Target, a bacterial cytotoxic translational repressor from a toxin-antitoxin stability system: MVFYDEDIKNDIKKGVLPQQIARLFVHAFQALDQTGDLNLFDIKKLKTSSSDEFYRLRKGKYRAIFTMSGRDFYVHAITKRGEVYRKWP

Starting nanobody (VHH): EVQLVESGGGVVQPGGSLRLSCAASGFIFSFFAMSWVRQAPGKGPEWVSRISNRGSSTYYADSVKGRFTISRDNSKNTLYLQMNSLRPEDTALYYCARWEVSRGPFFSSSQGTLVTVSS

This is the structural model for those sequences.
């Protein structure tokens, strides 16, 4: 299953995240959930703290930061490049 | 690896106020929703409050609504709980925890901070 942080929903409501961009990521994570094939999208593992294994899915200027556990995807953020890594939020 | 250290507990009279802090390290704090959980003597754990990654959404148990305020400062990796109008039934050991969307609060191995409300 795919789980989205509530801040992502609020970003859409405030216009910080355009709905067109949000739909691209929702479609991508639905495909990942159905197939389990990470190679379908531009995904890289991030070098972060040792406690969690973060991945980023890139679409143009935007990034989705997520983790995985079992068959579940946890989407922590969808933002523009540069706001996603050390300078988050 | 994940480390959560609570502080700010103490003894206070009914109607008083306290502010709890939770210092986080070993993970990217701003990527996780956070919660407060309390455990009264001889009772099971009770969820108190939750805050989203950047603080845009807050949630409270009915027993604390209107009296407690959860907040966070992601630049300081710190979670807060402002507790007003304290009652004897708020007496408990308070912990912070990372929130998992599908699983709820995760109990940490932290010590917690004790809040005692008595006259």
């Amino acid at each position: 299953m795919v789980f989205y942080d509530e801040d992502i929903k609020n970003d859409i409501k405030k216009g910080v995240l355009p709905q067109q961009i949000a739909r691209l990521f929702v479609h991508a994570f639905q495909a990942l959930d159905q197939t389990g094939d990470l190679n379908l999208f531009d995904i890289k593992k991030l070098k972060t703290s040792s406690s969690d294994e973060f991945y980023r899915l890139r679409k143009g200027k935007y990034r989705a930061i997520f983790t995985m556990s079992g068959r579940d995807f946890y989407v922590h953020a969808i933002t523009k490049r540069g706001e996603v890594y050390r300078k988050w939020p | 690896e994940v480390q959560l250290v609570e502080s700010g507990g103490g003894v206070v009279q009914p109607g008083g106020s306290l502010r709890l802090s939770c210092a986080a390290s070993g993970f990217i704090f701003s990527f996780f929703a956070m919660s407060w959980v309390r455990q009264a003597p001889g009772k099971g754990p009770e969820w108190v409050s939750r805050i989203s990654n950047r603080g845009s959404s807050t949630y409270y148990a009915d027993s604390v609504k209107g009296r407690f305020t959860i907040s966070r400062d992601n630049s300081k990796n710190t979670l807060y709980l402002q507790m007003n109008s304290l009652r004897p039934e708020d007496t408990a050991l308070y912990y912070c925890a990372r929130w998992e969307v599908s699983r709820g609060p995760f109990f940490s191995s932290s010590q917690g901070t004790l809040v005692t409300v008595s006259s």

The site on the target combines aromatic side chains (Phe3, Tyr74 and His76 on strands, Phe54 and Trp88 in loops) with an acidic, polar stretch that runs from Asp5 into a helix carrying Glu6, Asp7, Asn10 and Asp11. Another acidic residue, Asp52, lies in a loop near Phe54.

All structures and effects here come from a structure prediction model rather than experiment, so real binding may differ. Residues are numbered sequentially along each chain, not by an antibody scheme. Each variant is made from and compared with the best design so far, called the reference. Initially that is the starting nanobody, which has no reliable placement on the target.

Changing serine 52 to asparagine in the binder's CDR2 is expected to hurt. Neither version settles into a trustworthy pose, so there are no contacts to explain the difference, and serine stays.

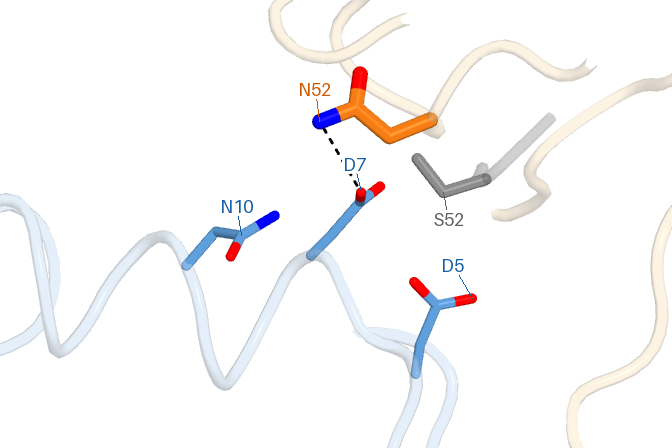
Serine 52 to asparagine near target Asp5, Asp7 and Asn10, with the old side chain in gray, the new one in orange and target residues in blue. Each close-up shows one of several predicted models, with close polar atoms joined by dashes; the description keeps to bonds found in a majority of the models.

With arginine 98 to tyrosine, at the base of CDR3, the modelled interaction gets weaker. Losing a positive charge could be unfavorable against an acidic site, but both poses are too uncertain to confirm that. Arginine is retained.

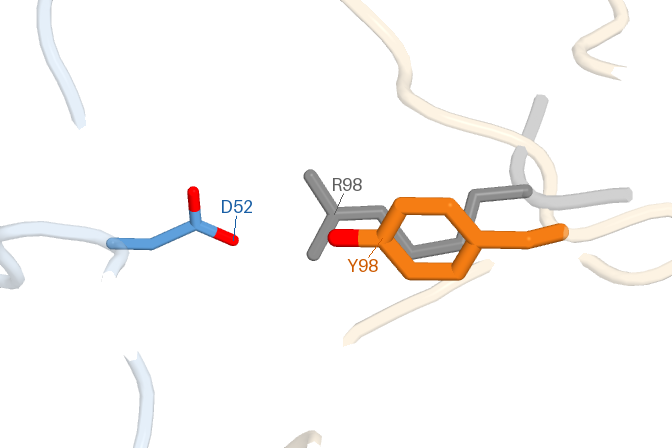
Arginine 98 to tyrosine, shown with target Asp52.

Phenylalanine 27 to tyrosine, in CDR1, leaves the prediction about the same. The binder's placement remains unresolved with the added hydroxyl, and the reference keeps phenylalanine.

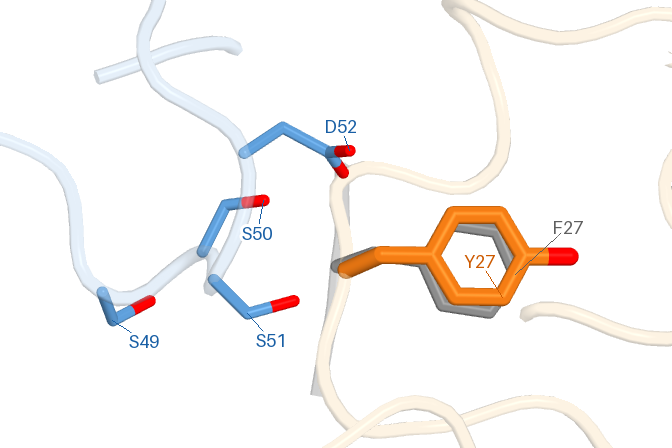
Phenylalanine 27 to tyrosine beside target Ser49, Ser50, Ser51 and Asp52.

Replacing phenylalanine 31 with leucine, also in CDR1, makes the modelled interaction stronger. A credible pose now appears, in which Leu31 rests against target Phe54 and His76 and its backbone hydrogen bonds to His76. Leucine is still hydrophobic, and it probably fits among these rings more easily than a rigid phenyl group does. This variant becomes the reference.

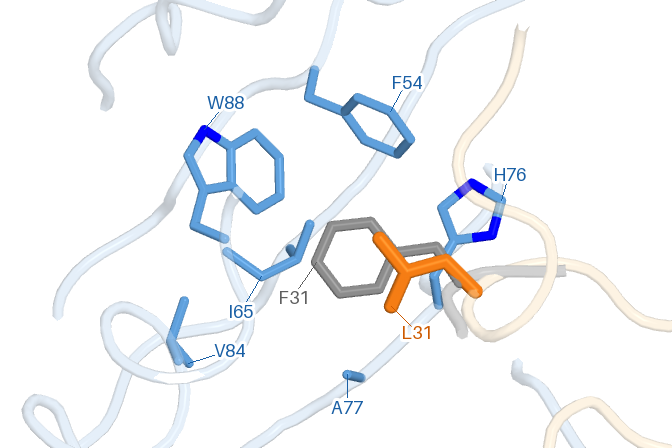
Phenylalanine 31 to leucine among target Phe54, Ile65, His76 and Trp88.

Isoleucine 28 to glutamine is expected to hurt. Both versions of this CDR1 residue touch target Trp88, so the contacts alone don't account for it. A branched hydrocarbon is plausibly a better partner for the indole ring than a polar amide, and isoleucine stays.

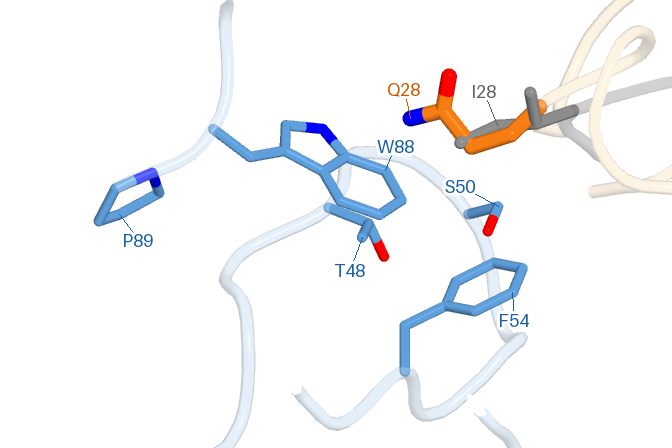
Isoleucine 28 to glutamine near target Thr48, Phe54 and Trp88.

The modelled interaction gets much weaker with serine 52 to arginine. In the reference, the serine donates a hydrogen bond to target Asp7, whereas the variant cannot be placed reliably. A positive charge looks attractive next to an aspartate, but there is probably too little room for so long a side chain.

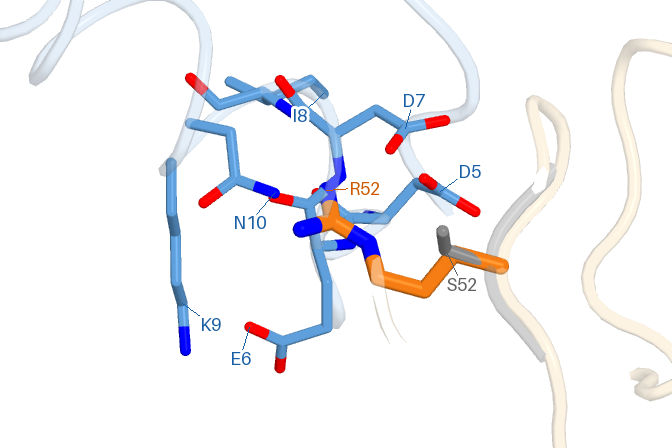
Serine 52 to arginine, with the variant laid onto the reference pose beside target residues Asp5 through Asn10.

Arginine 54 to tyrosine, in CDR2, is expected to hurt badly. The binder's Arg54 forms salt bridges with target Asp7 and Asp11, lies against Asp7, and shares hydrogen bonds with it that involve the backbone of each residue. With tyrosine, no dependable pose remains, likely because a neutral ring cannot replace that charge pairing.

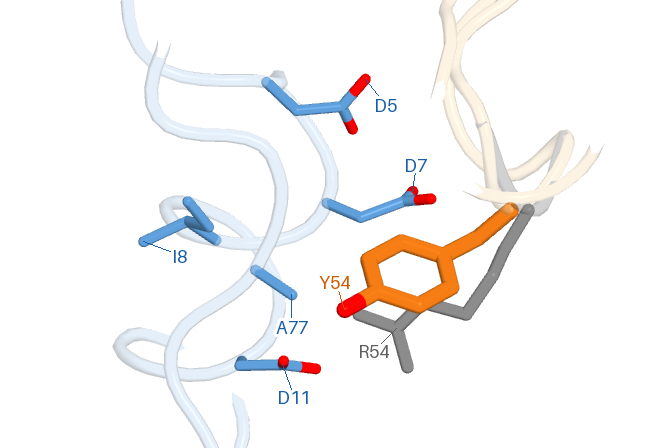
Arginine 54 to tyrosine, overlaid on the reference pose near target Asp5, Asp7, Ile8 and Asp11.

Leucine 31 to threonine weakens the modelled interaction. Threonine touches target Trp88 but gives up leucine's contacts with Phe54 and His76, including the backbone hydrogen bond. It seems too short and polar to fill the same space, so leucine is kept.

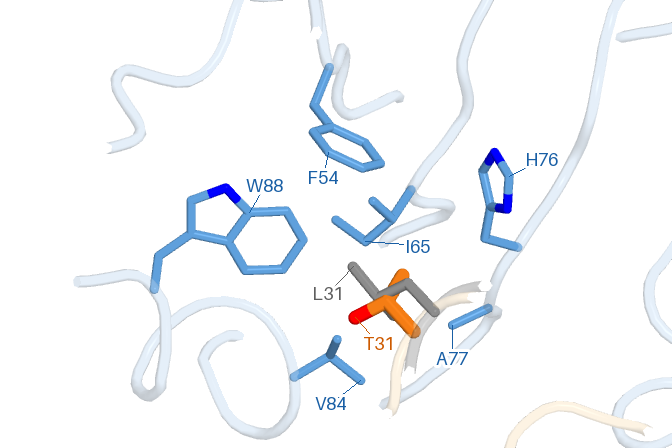
Leucine 31 to threonine with target Phe54, His76 and Trp88.

For arginine 54 to histidine, the predicted interaction is far weaker. The model loses its well-defined pose, and with it the salt bridges to target Asp7 and Asp11. Histidine is short and mostly uncharged at neutral pH. Together with the tyrosine result, this suggests that the position needs a positive charge on a long, flexible arm.

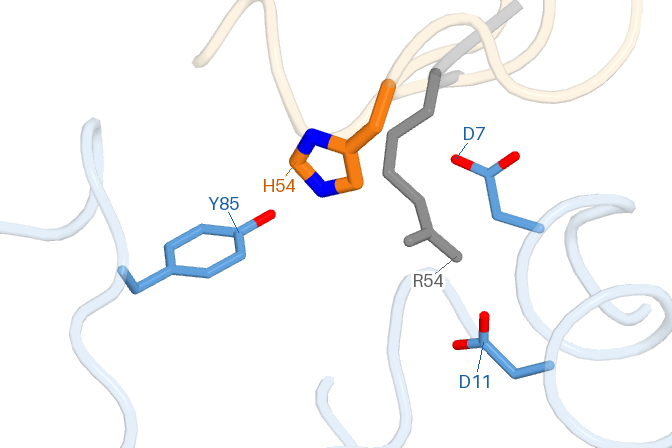
Arginine 54 to histidine near target Asp7, Asp11 and Tyr85.

Valine 101 to proline, in CDR3, is expected to help. Valine has no consistent partner, while proline sits against target Phe3 and Tyr74. Proline rings pack well on aromatic faces, and the restricted backbone may also steady the loop. Elsewhere, binder Ile28 gains contact with target Phe54 and the backbone of binder Ser56 bonds to Asp7, although binder Tyr59 loses a hydrogen bond to Glu6. The reference now carries Leu31 and Pro101.

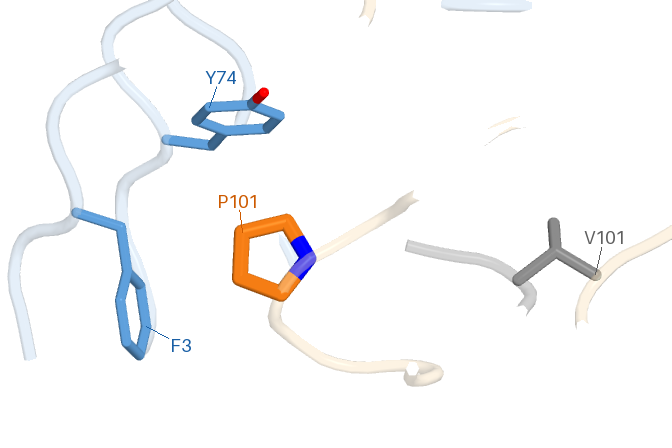
Valine 101 to proline beside target Phe3 and Tyr74, with the earlier binder laid onto the new pose.

With phenylalanine 27 to threonine, the modelled interaction gets weaker. Either residue only grazes target Ser50 and Asp52, so the contacts offer no explanation. Since tyrosine is tolerated here in the starting design, an aromatic ring may support the shape of CDR1 itself.

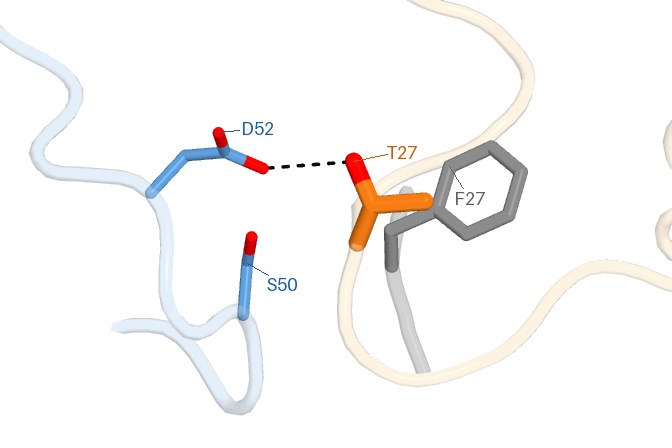
Phenylalanine 27 to threonine near target Ser50 and Asp52.

Leucine 31 to tyrosine is expected to hurt. In the current reference, leucine contacts target Phe54, His76 and Trp88. Tyrosine keeps all of these, retains the backbone bond to His76 and also reaches Ile65. Touching more of the target need not mean fitting it better, and the ring may crowd its neighbors.

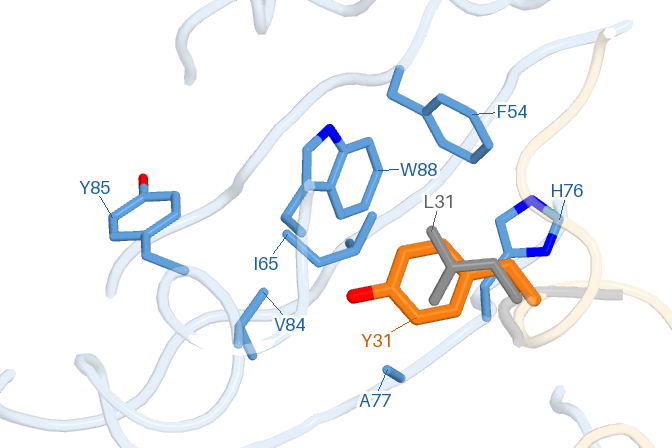
Leucine 31 to tyrosine among target Phe54, Ile65, His76 and Trp88.

Leucine 31 to glutamine makes the modelled interaction much weaker. Where leucine nestles among target Phe54, His76 and Trp88, glutamine leaves the binder without a convincing pose. The two are broadly similar in size, which points to the cost of burying a polar amide in a hydrophobic spot.

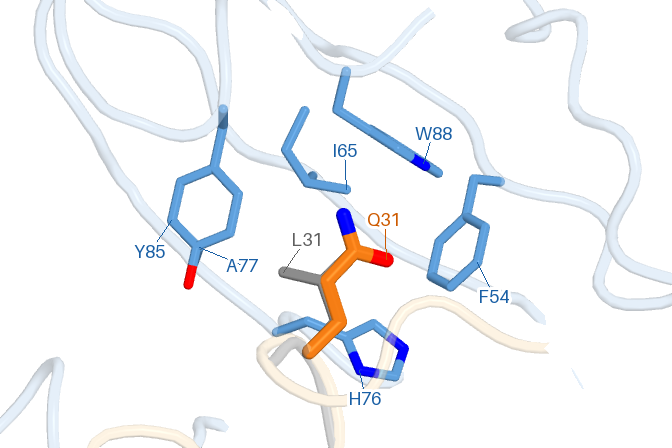
Leucine 31 to glutamine, superimposed on the reference pose with target Phe54, His76 and Trp88.

A large predicted loss follows from serine 57 to proline in CDR2. Serine lies against target Glu6 and hydrogen bonds to Asn10, while the variant's placement is uncertain. Proline removes both the hydroxyl and the backbone NH, and it may bend the loop away from the target helix. Serine stays.

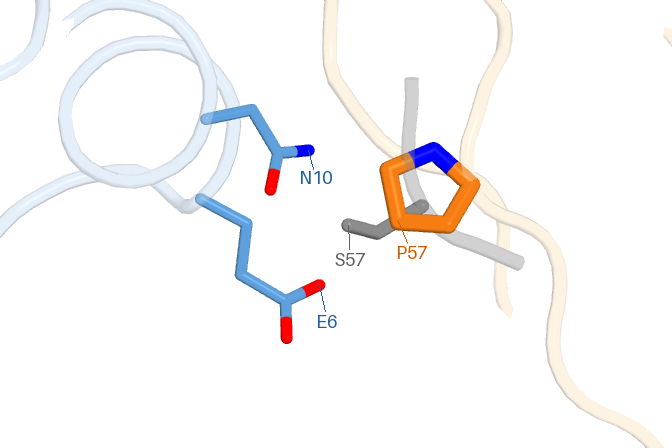
Serine 57 to proline beside target Glu6 and Asn10.

Serine 30 to glutamine makes no appreciable difference to the prediction. This CDR1 serine has no stable target contact, and glutamine merely brushes target Lys87, as might be expected at the rim of an interface. The replacement is not carried forward.

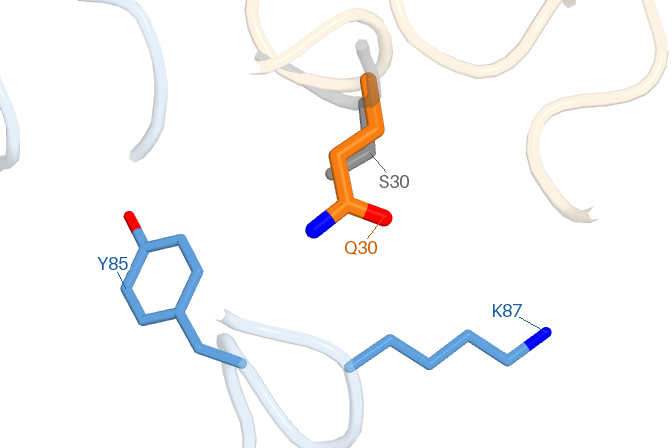
Serine 30 to glutamine near target Tyr85 and Lys87.

Phenylalanine 32 to leucine, in CDR1, is expected to hurt a great deal. The ring packs against target Asp52, Phe54 and His76, whereas leucine makes only glancing contact with His76. A new hydrogen bond from binder Ser102 to target Tyr74 does not make up the loss. Unlike its neighbor at 31, this position appears to need a broad aromatic surface.

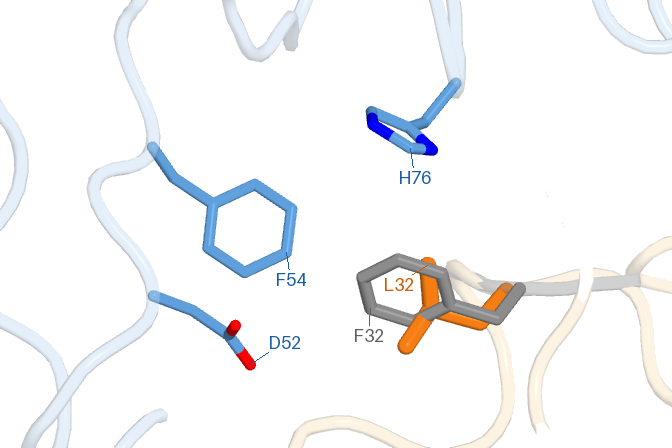
Phenylalanine 32 to leucine with target Asp52, Phe54 and His76.

Serine 52 to tyrosine gives a weaker modelled interaction. It trades the hydrogen bond to target Asp7 for packing against Glu6. Binder Tyr59 and Arg103 gain hydrogen bonds to target Glu6 and Ser69, but binder Asn53 and Ser56 lose their backbone bonds to Asp5 and Asp7. Asparagine, arginine and tyrosine all fare worse than serine, suggesting that its small size lets CDR2 sit close to the target.

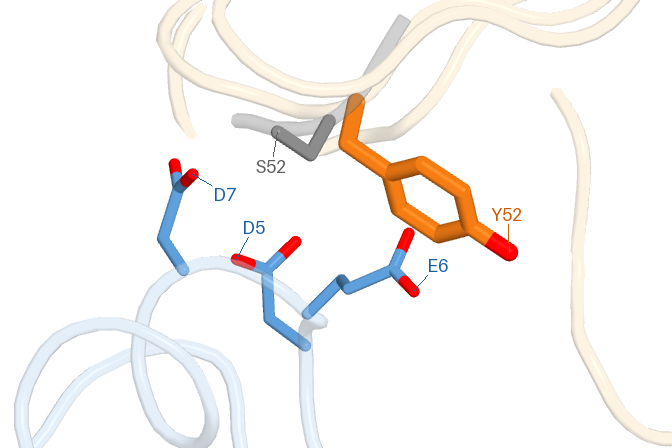
Serine 52 to tyrosine near target Asp5, Glu6 and Asp7.

With serine 56 to glycine, the modelled interaction gets stronger. Serine bonds to target Asp7 and Asn10 through its hydroxyl and to Asp7 through its backbone, while glycine reaches both using backbone alone. The adjacent binder Gly55 gains a backbone bond to Asp7 too. In exchange, binder Asn53 loses a side-chain bond to Asp5 and a backbone bond to Asp7, and Arg54 loses its salt bridge with Asp7. Glycine's flexibility probably lets this CDR2 turn present its backbone with less strain. The replacement joins the reference.

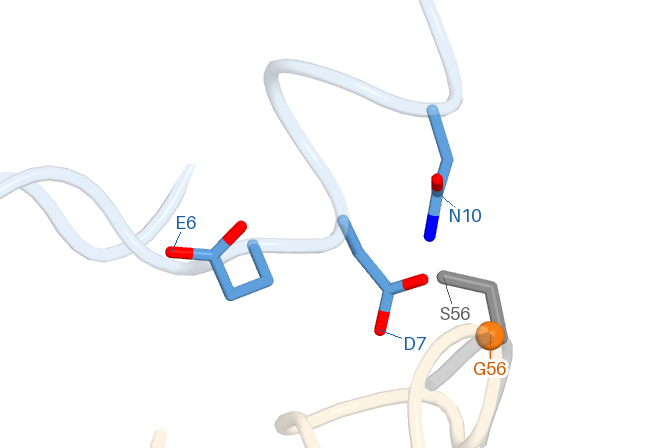
Serine 56 to glycine beside target Glu6, Asp7 and Asn10.

Leucine 31 to phenylalanine, which restores the starting residue, is expected to hurt severely. The ring keeps leucine's contacts with target Phe54, His76 and Trp88, along with the backbone bond, and adds Ile65 and Pro89. Those contacts don't explain the loss, but crowding would fit both the tyrosine result and the earlier comparison of these two residues. Leucine stays.

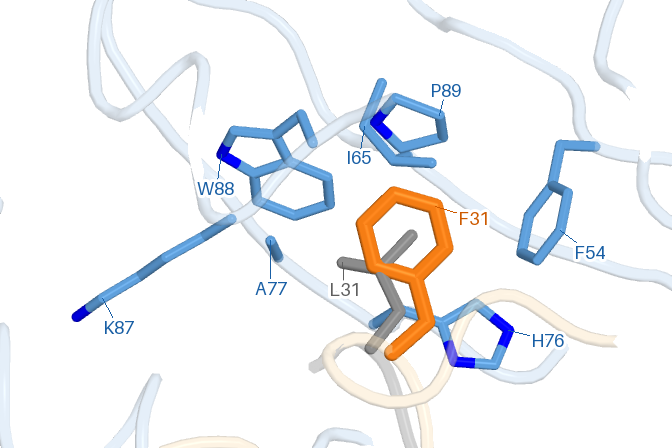
Leucine 31 to phenylalanine among target Phe54, Ile65, His76, Trp88 and Pro89.

The best design overall combines phenylalanine 31 to leucine, serine 56 to glycine and valine 101 to proline. Its interface is confidently predicted, and its modelled interaction is far stronger than that of the start.

Its sequence is: EVQLVESGGGVVQPGGSLRLSCAASGFIFSLFAMSWVRQAPGKGPEWVSRISNRGGSTYYADSVKGRFTISRDNSKNTLYLQMNSLRPEDTALYYCARWEPSRGPFFSSSQGTLVTVSS

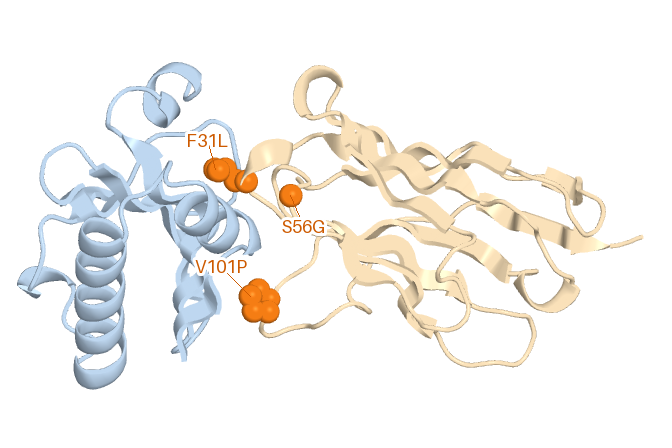
The whole final complex, with the target in pale blue, the binder in pale orange and the side chains that differ from the start as orange spheres.

Against the target's aromatic surface, the predictions favor hydrophobic side chains of well-matched size. Binder position 31 does best with leucine against target Phe54, His76 and Trp88, position 32 with an aromatic ring, and position 28 with a nonpolar residue such as isoleucine. Proline at 101 extends the packing to target Phe3 and Tyr74, and an aromatic residue at 27 is preferred despite scant target contact.

Along the acidic stretch, they favor a compact CDR2 rich in hydrogen bond donors. Binder Ser52 and the Gly55 and Gly56 backbones engage target Asp7, Gly56 and Ser57 bond to Asn10, and Asn53 links Asp5 with the His76 backbone. Binder Ser57 and Tyr59 lie against Glu6. Arginines at binder positions 54 and 98 supply salt bridges to target Asp11 and Asp52, respectively.

The predictions argue against aromatic or polar residues at 31, shrinking Phe32, enlarging Ser52, putting proline at 57 and removing the charge of either arginine.